# Designing an antibody Fv against an archaeal thioredoxin

Target, probable thioredoxin from Archaeoglobus fulgidus: MVMMKLFTSPTCPYCPKAEKVVSKVAKEEGVLAINLPVNTDEGLKEALKFGIRGVPALVINDKYLILGVPDEGELRQLIRKLKGGEEYGAS

Starting Fv, numbered sequentially along each chain: VH: QVQLVQSGAEVKKPGASVKVSCKASGYTFTGYLINWVRQAPGQGLEWMGEIMPRLDYTYYDEKFQGRVTMTRDTSISTAYMELSRLRSDDTAVYYCARIPFLEYESGIYWGQGTTVTVSS VL: DIQMTQSPSFLSASVGDRVTITCRASQSIIDYLAWYQQKPEKAPKRLIYKADSLESGVPSRFSGSGSGTEFTLTISSLQPEDFATYYCQQALGRTLTFGQGTKLEIK

Structure prediction before any mutation:
Amino acid sequence: MVMMKLFTSPTCPYCPKAEKVVSKVAKEEGVLAINLPVNTDEGLKEALKFGIRGVPALVINDKYLILGVPDEGELRQLIRKLKGGEEYGAS
Amino acid sequence: QVQLVQSGAEVKKPGASVKVSCKASGYTFTGYLINWVRQAPGQGLEWMGEIMPRLDYTYYDEKFQGRVTMTRDTSISTAYMELSRLRSDDTAVYYCARIPFLEYESGIYWGQGTTVTVSS
Amino acid sequence: DIQMTQSPSFLSASVGDRVTITCRASQSIIDYLAWYQQKPEKAPKRLIYKADSLESGVPSRFSGSGSGTEFTLTISSLQPEDFATYYCQQALGRTLTFGQGTKLEIK
């Protein structure tokens, strides 16, 4: 199972673009995605757990961290590999 | 408007502990991280760790792990840093700071510093 | 931990000079870098965050540049109040590591 956690902030100028990319890829690939605003207790606690100090930031399966707005093509490839092989970066 | 006021200077012997306080005003204390930074005489700045007052969250630099404890009392908007088993090389000025959590945020505020002298 | 190395450690300059201070990270920190100014017996003051963003109230003669592992702080025309020690700090890692400092003195 693949799960995407997108960390955002209400004042973040690039977060709307990241939300669009993540939402599109999640819909296309049939995987879960949630938005975790760091101005909420849940979002802040999760961000601190992963050592995140900037948004947008994307954590996939609690393991893979992408800082900034994800590249749509690269994100799609990663999600497909995780759906099929379950472990990225084994090479 | 935002202020961090620290406790006064301390003179300690090796092996003792010191607890420095940092009283915050002018903002919502529980909403922001407090960082602790020290500076030995003639030396650079050394990050010690951070605390999020609203959460059960602290994180310490490995150099201080096992000797430092960061706590808070939200009822009086005060953060604390306690350093145990003091050595002469712990002689320094200790600062608290409200450093923004996110890298693109402005608004850094520092306490005035607390001098801790460790001598026999 | 991500190590930060500044150069030079010491710099002597005159009012009106243009000075440049360099900071290197032991691994890429993207643009998660801040610059601080500290005067004797005072708390540090942040001048620049996110490599090139100026704090409110900081004079425009201060500027930052760089990304990845190499960063610079530039003061375009030194003023008397600019003689101080300057520190870089990385803000990517879990531990927010400072450089060792650059002391800027009047010639």

All structures and binding outcomes here are predicted by computer rather than measured in a laboratory.

## 1. Heavy F101K+L102Y

Is the heavy F101K+L102Y design a stronger binder than the starting Fv?

Prediction: No, it is expected to be weaker, so the start remains the parent sequence.

Heavy F101 rests on a hydrophobic patch formed by target V38, L44, A47, L48 and I52. Of these, lysine keeps only L48, and it brings a positive charge near target R53. Heavy Y102 adds a hydrogen bond to the target I52 backbone. Lost packing and repulsion probably outweigh that gain, although neither replacement is tested alone.

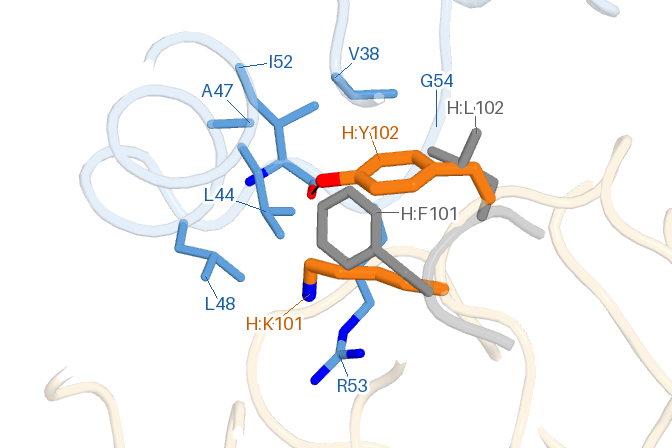
Heavy F101K+L102Y near target V38, L48, I52 and R53, with old side chains gray, new ones orange and target residues blue. Throughout, dashed lines are the polar contacts of just the one model drawn; the text follows the consensus of the predictions, so the two can differ.

## 2. Heavy F101E+L102Q + light I30V

Compared with the parent sequence, does heavy F101E+L102Q + light I30V improve binding?

Prediction: No, computed binding declines sharply, and the parent sequence stays.

Heavy F101 covered the hydrophobic patch, heavy L102 lay against target V38, G54 and V55, and light I30 touched target L67. The new design cannot be placed reliably, so its contacts are unknown. Polar groups facing a nonpolar surface are a plausible cause.

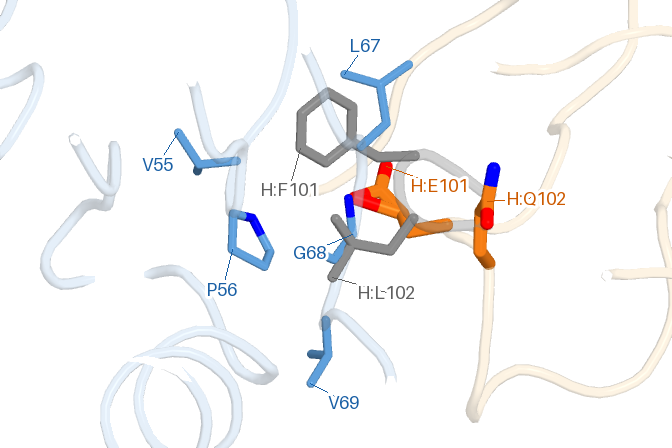
Heavy F101E+L102Q, with the old binder overlaid on the new pose, near target V55, P56 and L67.

## 3. Light Y32D+L96W

How does light Y32D+L96W alter recognition of the target?

Prediction: Modelled recognition worsens, and both replacements are dropped.

Light Y32 sat against target G54, and light L96 against target R53. Neither new residue holds a steady contact, and the light G93 backbone loses its hydrogen bond to target R53. Aspartate may be too short and tryptophan too bulky, but their effects cannot be separated.

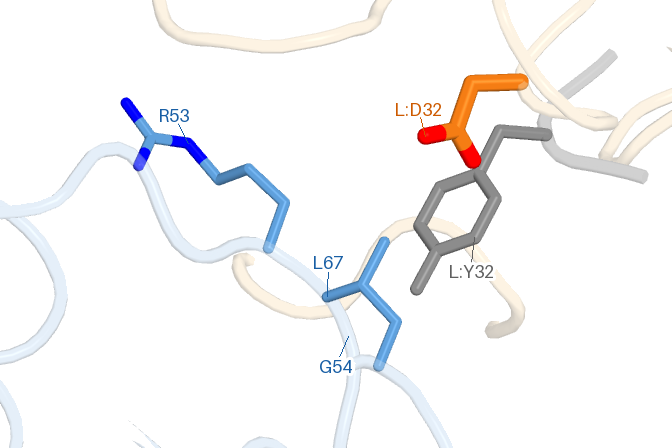
Light Y32D with target R53, G54 and L67.

## 4. Heavy R54K+E103F + light A91I

Is binding diminished in the heavy R54K+E103F + light A91I design?

Prediction: No, predicted binding is enhanced, and this becomes the parent sequence.

Heavy K54 preserves the salt bridge to target D41. Heavy F103 keeps the backbone hydrogen bond with target R53 and adds packing against R53 and G54. Light I91, like the alanine, only grazes target R53. Elsewhere, heavy Y104 trades packing on target V55 for a hydrogen bond to its backbone, while light G93 and R94 lose their bonds to target R53. The added packing may help, but no single replacement can take the credit.

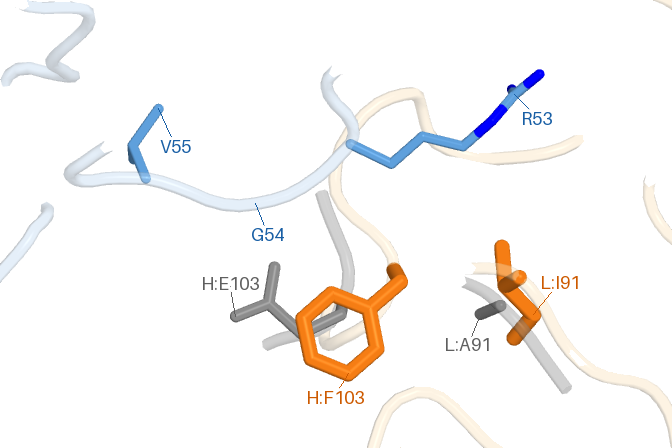
Heavy E103F + light A91I beside target R53, G54 and V55.

## 5. Light Y32V

Does light Y32V make a stronger binder?

Prediction: No, it is predicted to be much weaker, and the tyrosine stays.

In the current parent sequence, light Y32 leans on target L67. Valine makes no lasting target contact, and heavy L102 loses touch with target V55. Since valine is hydrophobic, this position probably needs the ring's reach as well as a nonpolar surface, which also fits the earlier aspartate design.

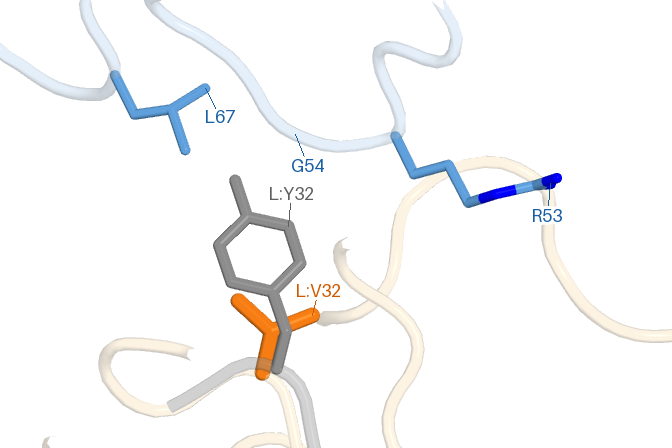
Light Y32V with target R53, G54 and L67.

## 6. Heavy L102Q + light L96E

Does heavy L102Q + light L96E improve on the parent sequence's binding?

Prediction: No, computed binding falls steeply, and neither replacement is kept.

Heavy L102 touched target G54 and V55; glutamine retains V55 and hydrogen-bonds to target S9. Light E96 keeps the leucine's contact with target R53 and adds a salt bridge. However, heavy F103 leaves target G54, and heavy Y104 loses its bond to target V55. The new polar contacts may not repay the cost of taking these groups out of water.

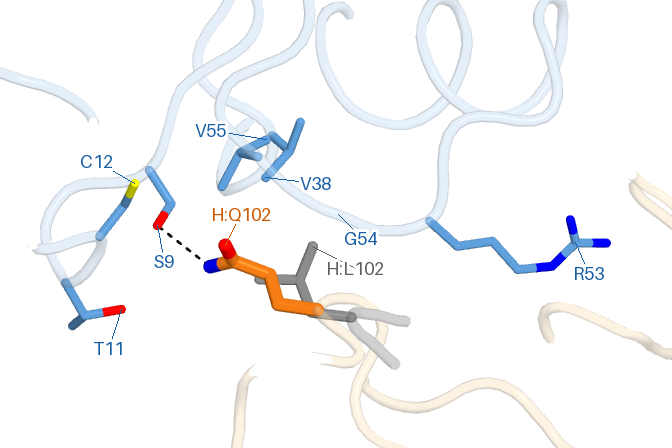
Heavy L102Q among target S9, V38, G54 and V55.

## 7. Heavy L33W

What does heavy L33W do to recognition?

Prediction: Modelled recognition worsens greatly, so the leucine remains.

Both side chains lie against target L48. With tryptophan, heavy K54 shifts its packing from target D41 to L44, and heavy E105 gains a hydrogen bond to target T11. The large ring may crowd its neighbours, but the contacts do not explain a loss this big.

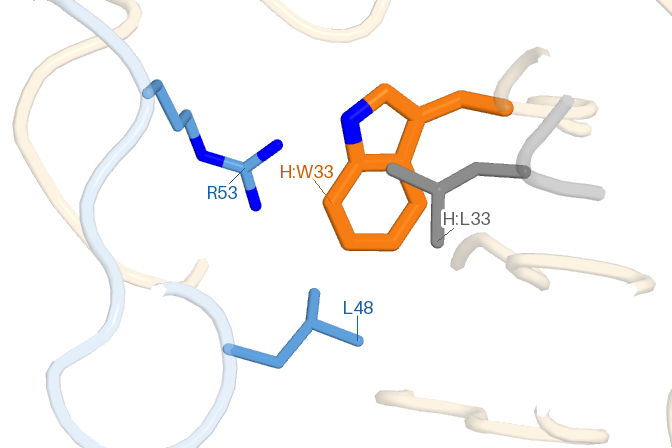
Heavy L33W near target L48 and R53.

## 8. Heavy L55Y + light I30F

Does heavy L55Y + light I30F diminish binding?

Prediction: No, expected binding is about the same, and the parent sequence is retained.

Heavy Y55 keeps the leucine's contacts with target L44 and K45, reaches L48 and hydrogen-bonds to D41. Light F30 touches target L67, as isoleucine did. Meanwhile, heavy M52 loses its packing against target L44, and heavy K54 against target D41. Gains and losses may cancel.

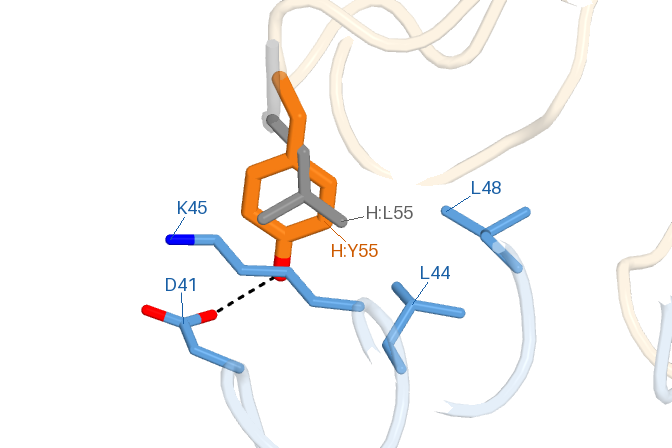
Heavy L55Y against target D41, L44, K45 and L48.

## 9. Heavy E50D

Is the heavy E50D design a stronger binder?

Prediction: No, it is computed to be far weaker, and the glutamate stays.

Either acid forms a salt bridge with target R53. With aspartate, however, heavy M52 loses target L48, and heavy L55 loses target L44 and K45. Holding the bridge with a shorter side chain may pull these residues off the target helix.

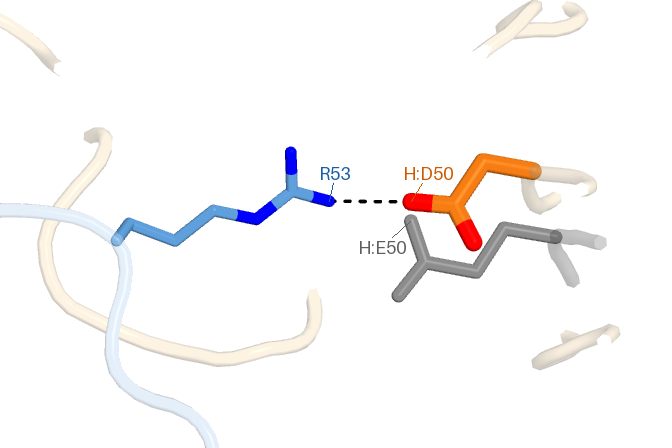
Heavy E50D beside target R53.

## 10. Heavy Y104H

Relative to the parent sequence, does heavy Y104H improve binding?

Prediction: No, predicted binding declines slightly, so the tyrosine is kept.

Histidine preserves the hydrogen bond to the target V55 backbone but gives up the tyrosine's contact with target G54. The smaller ring probably covers less surface, while the surviving bond may limit the loss.

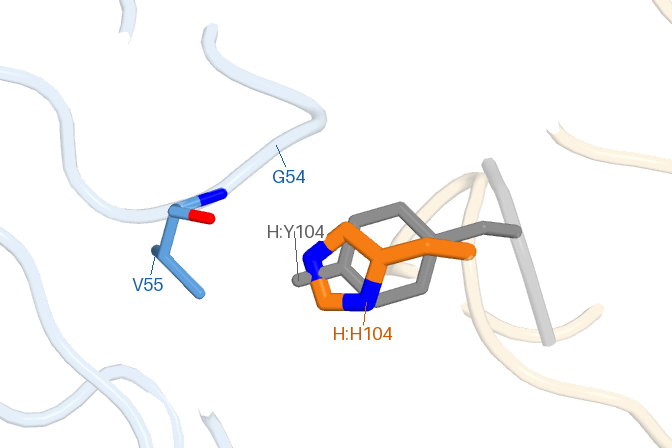
Heavy Y104H with target G54 and V55.

## 11. Heavy I99V+I108V

How does heavy I99V+I108V affect recognition?

Prediction: Modelled recognition improves slightly, making this the new parent sequence.

Each replacement trims a carbon from a side chain in the heavy chain's third binding loop. Neither position steadily touches the target before or after, so contacts do not explain the gain. The loop may simply settle a little differently.

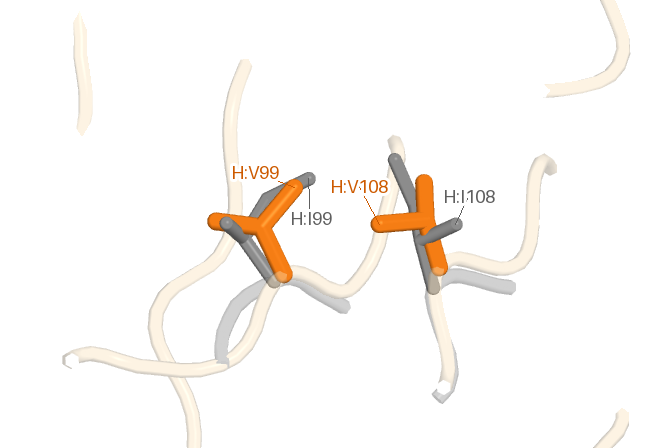
Heavy I99V+I108V, with no target residue close enough to draw.

## 12. Heavy M52V+F103P + light E55D

Is binding diminished by heavy M52V+F103P + light E55D?

Prediction: No, computed binding is roughly unchanged, and the parent sequence stands.

Heavy V52 keeps target L48 but loses L44. Heavy P103 still touches target R53 but leaves G54 and, lacking an amide hydrogen, cannot donate a backbone hydrogen bond; the bond with R53 disappears. Light position 55 has no steady target contact in either form. Light G93 regains its bond to target R53 and light L92 meets target L67, perhaps compensating.

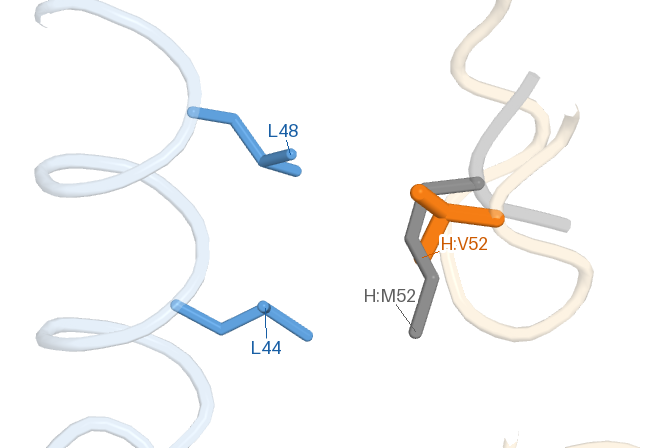
Heavy M52V near target L44 and L48.

## 13. Heavy F103S

Does heavy F103S give a stronger binder?

Prediction: Yes, it is expected to be stronger, and it becomes the parent sequence.

Serine gives up the ring's contact with target G54 but keeps the packing and backbone hydrogen bond with target R53. Light L92 reaches target L67, light G93 bonds to target R53, and light R94 bonds to the target L48 backbone. A compact residue may let the light chain settle closer, as the proline design also suggests. The gain in design 4 therefore need not have come from the ring.

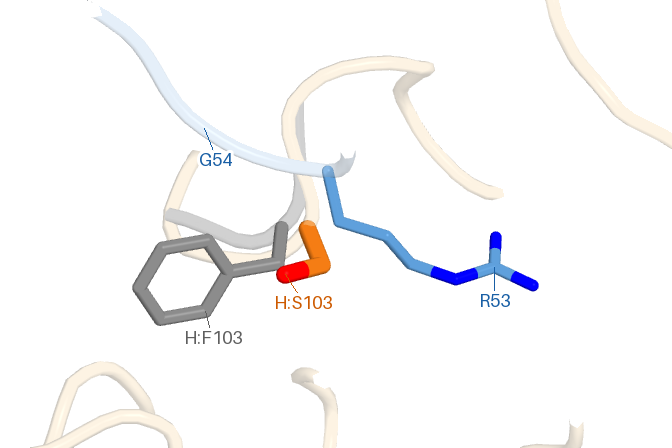
Heavy F103S beside target R53 and G54.

## 14. Light G93N

Does light G93N improve binding over the parent sequence?

Prediction: No, predicted binding declines, and the glycine stays.

The glycine backbone hydrogen-bonds to target R53, whereas asparagine holds no steady contact. Light I30 and L92 lose target L67, and light R94 brings its positive charge near target R53. The loop probably relies on glycine's small size or flexibility.

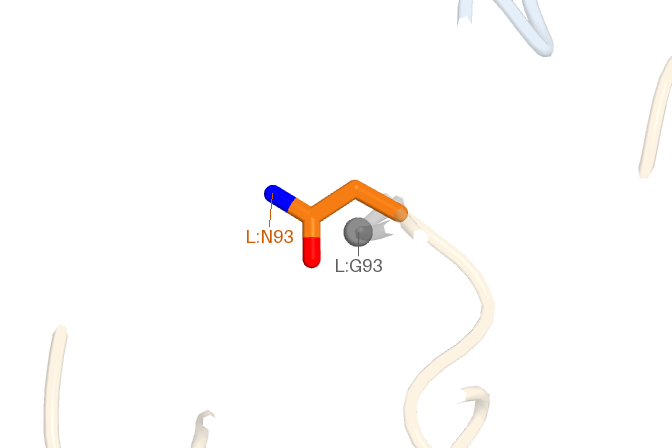
Light G93N, with no target residue near enough to show.

## The resulting design and what the target wants

Design 13 is the best overall and is predicted to bind far better than the start. It carries heavy R54K+I99V+E103S+I108V + light A91I.

Final sequence: VH: QVQLVQSGAEVKKPGASVKVSCKASGYTFTGYLINWVRQAPGQGLEWMGEIMPKLDYTYYDEKFQGRVTMTRDTSISTAYMELSRLRSDDTAVYYCARVPFLSYESGVYWGQGTTVTVSS VL: DIQMTQSPSFLSASVGDRVTITCRASQSIIDYLAWYQQKPEKAPKRLIYKADSLESGVPSRFSGSGSGTEFTLTISSLQPEDFATYYCQQILGRTLTFGQGTKLEIK

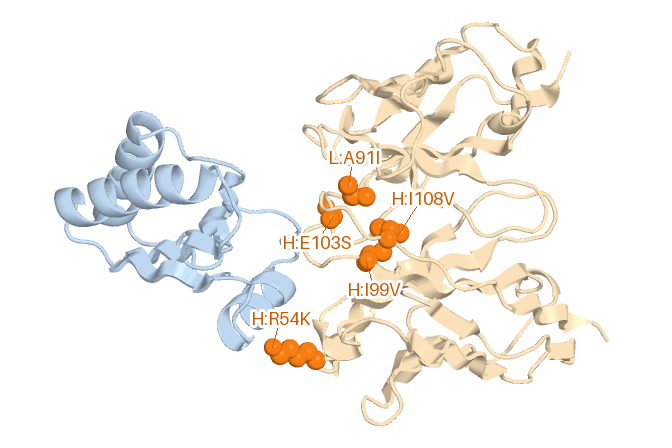
The whole final complex, with the target pale blue, the binder pale orange and side chains that differ from the start as orange spheres.

The predictions favor hydrophobic cover for target V38 and the helix bearing L44, A47 and L48, supplied by heavy F101, M52, L55 and Y57. Beside it, a positive residue at heavy 54 pairs with target D41.

Around target R53, they favor glutamate's full reach at heavy 50, with backbone hydrogen bonds from small residues: serine at heavy 103 and glycine at light 93. Near target G54, V55 and L67, they favor leucine at heavy 102 and tyrosines at heavy 104 and light 32.

They disfavor tryptophan at heavy 33 and shorter side chains at heavy 50 or light 32. Charge at heavy 101 and replacement of the leucines at heavy 102 or light 96 also look best avoided, though these appear only in combinations. Overall, the predictions favor preserving close nonpolar packing and backbone hydrogen bonds over adding bulk or polar side-chain contacts.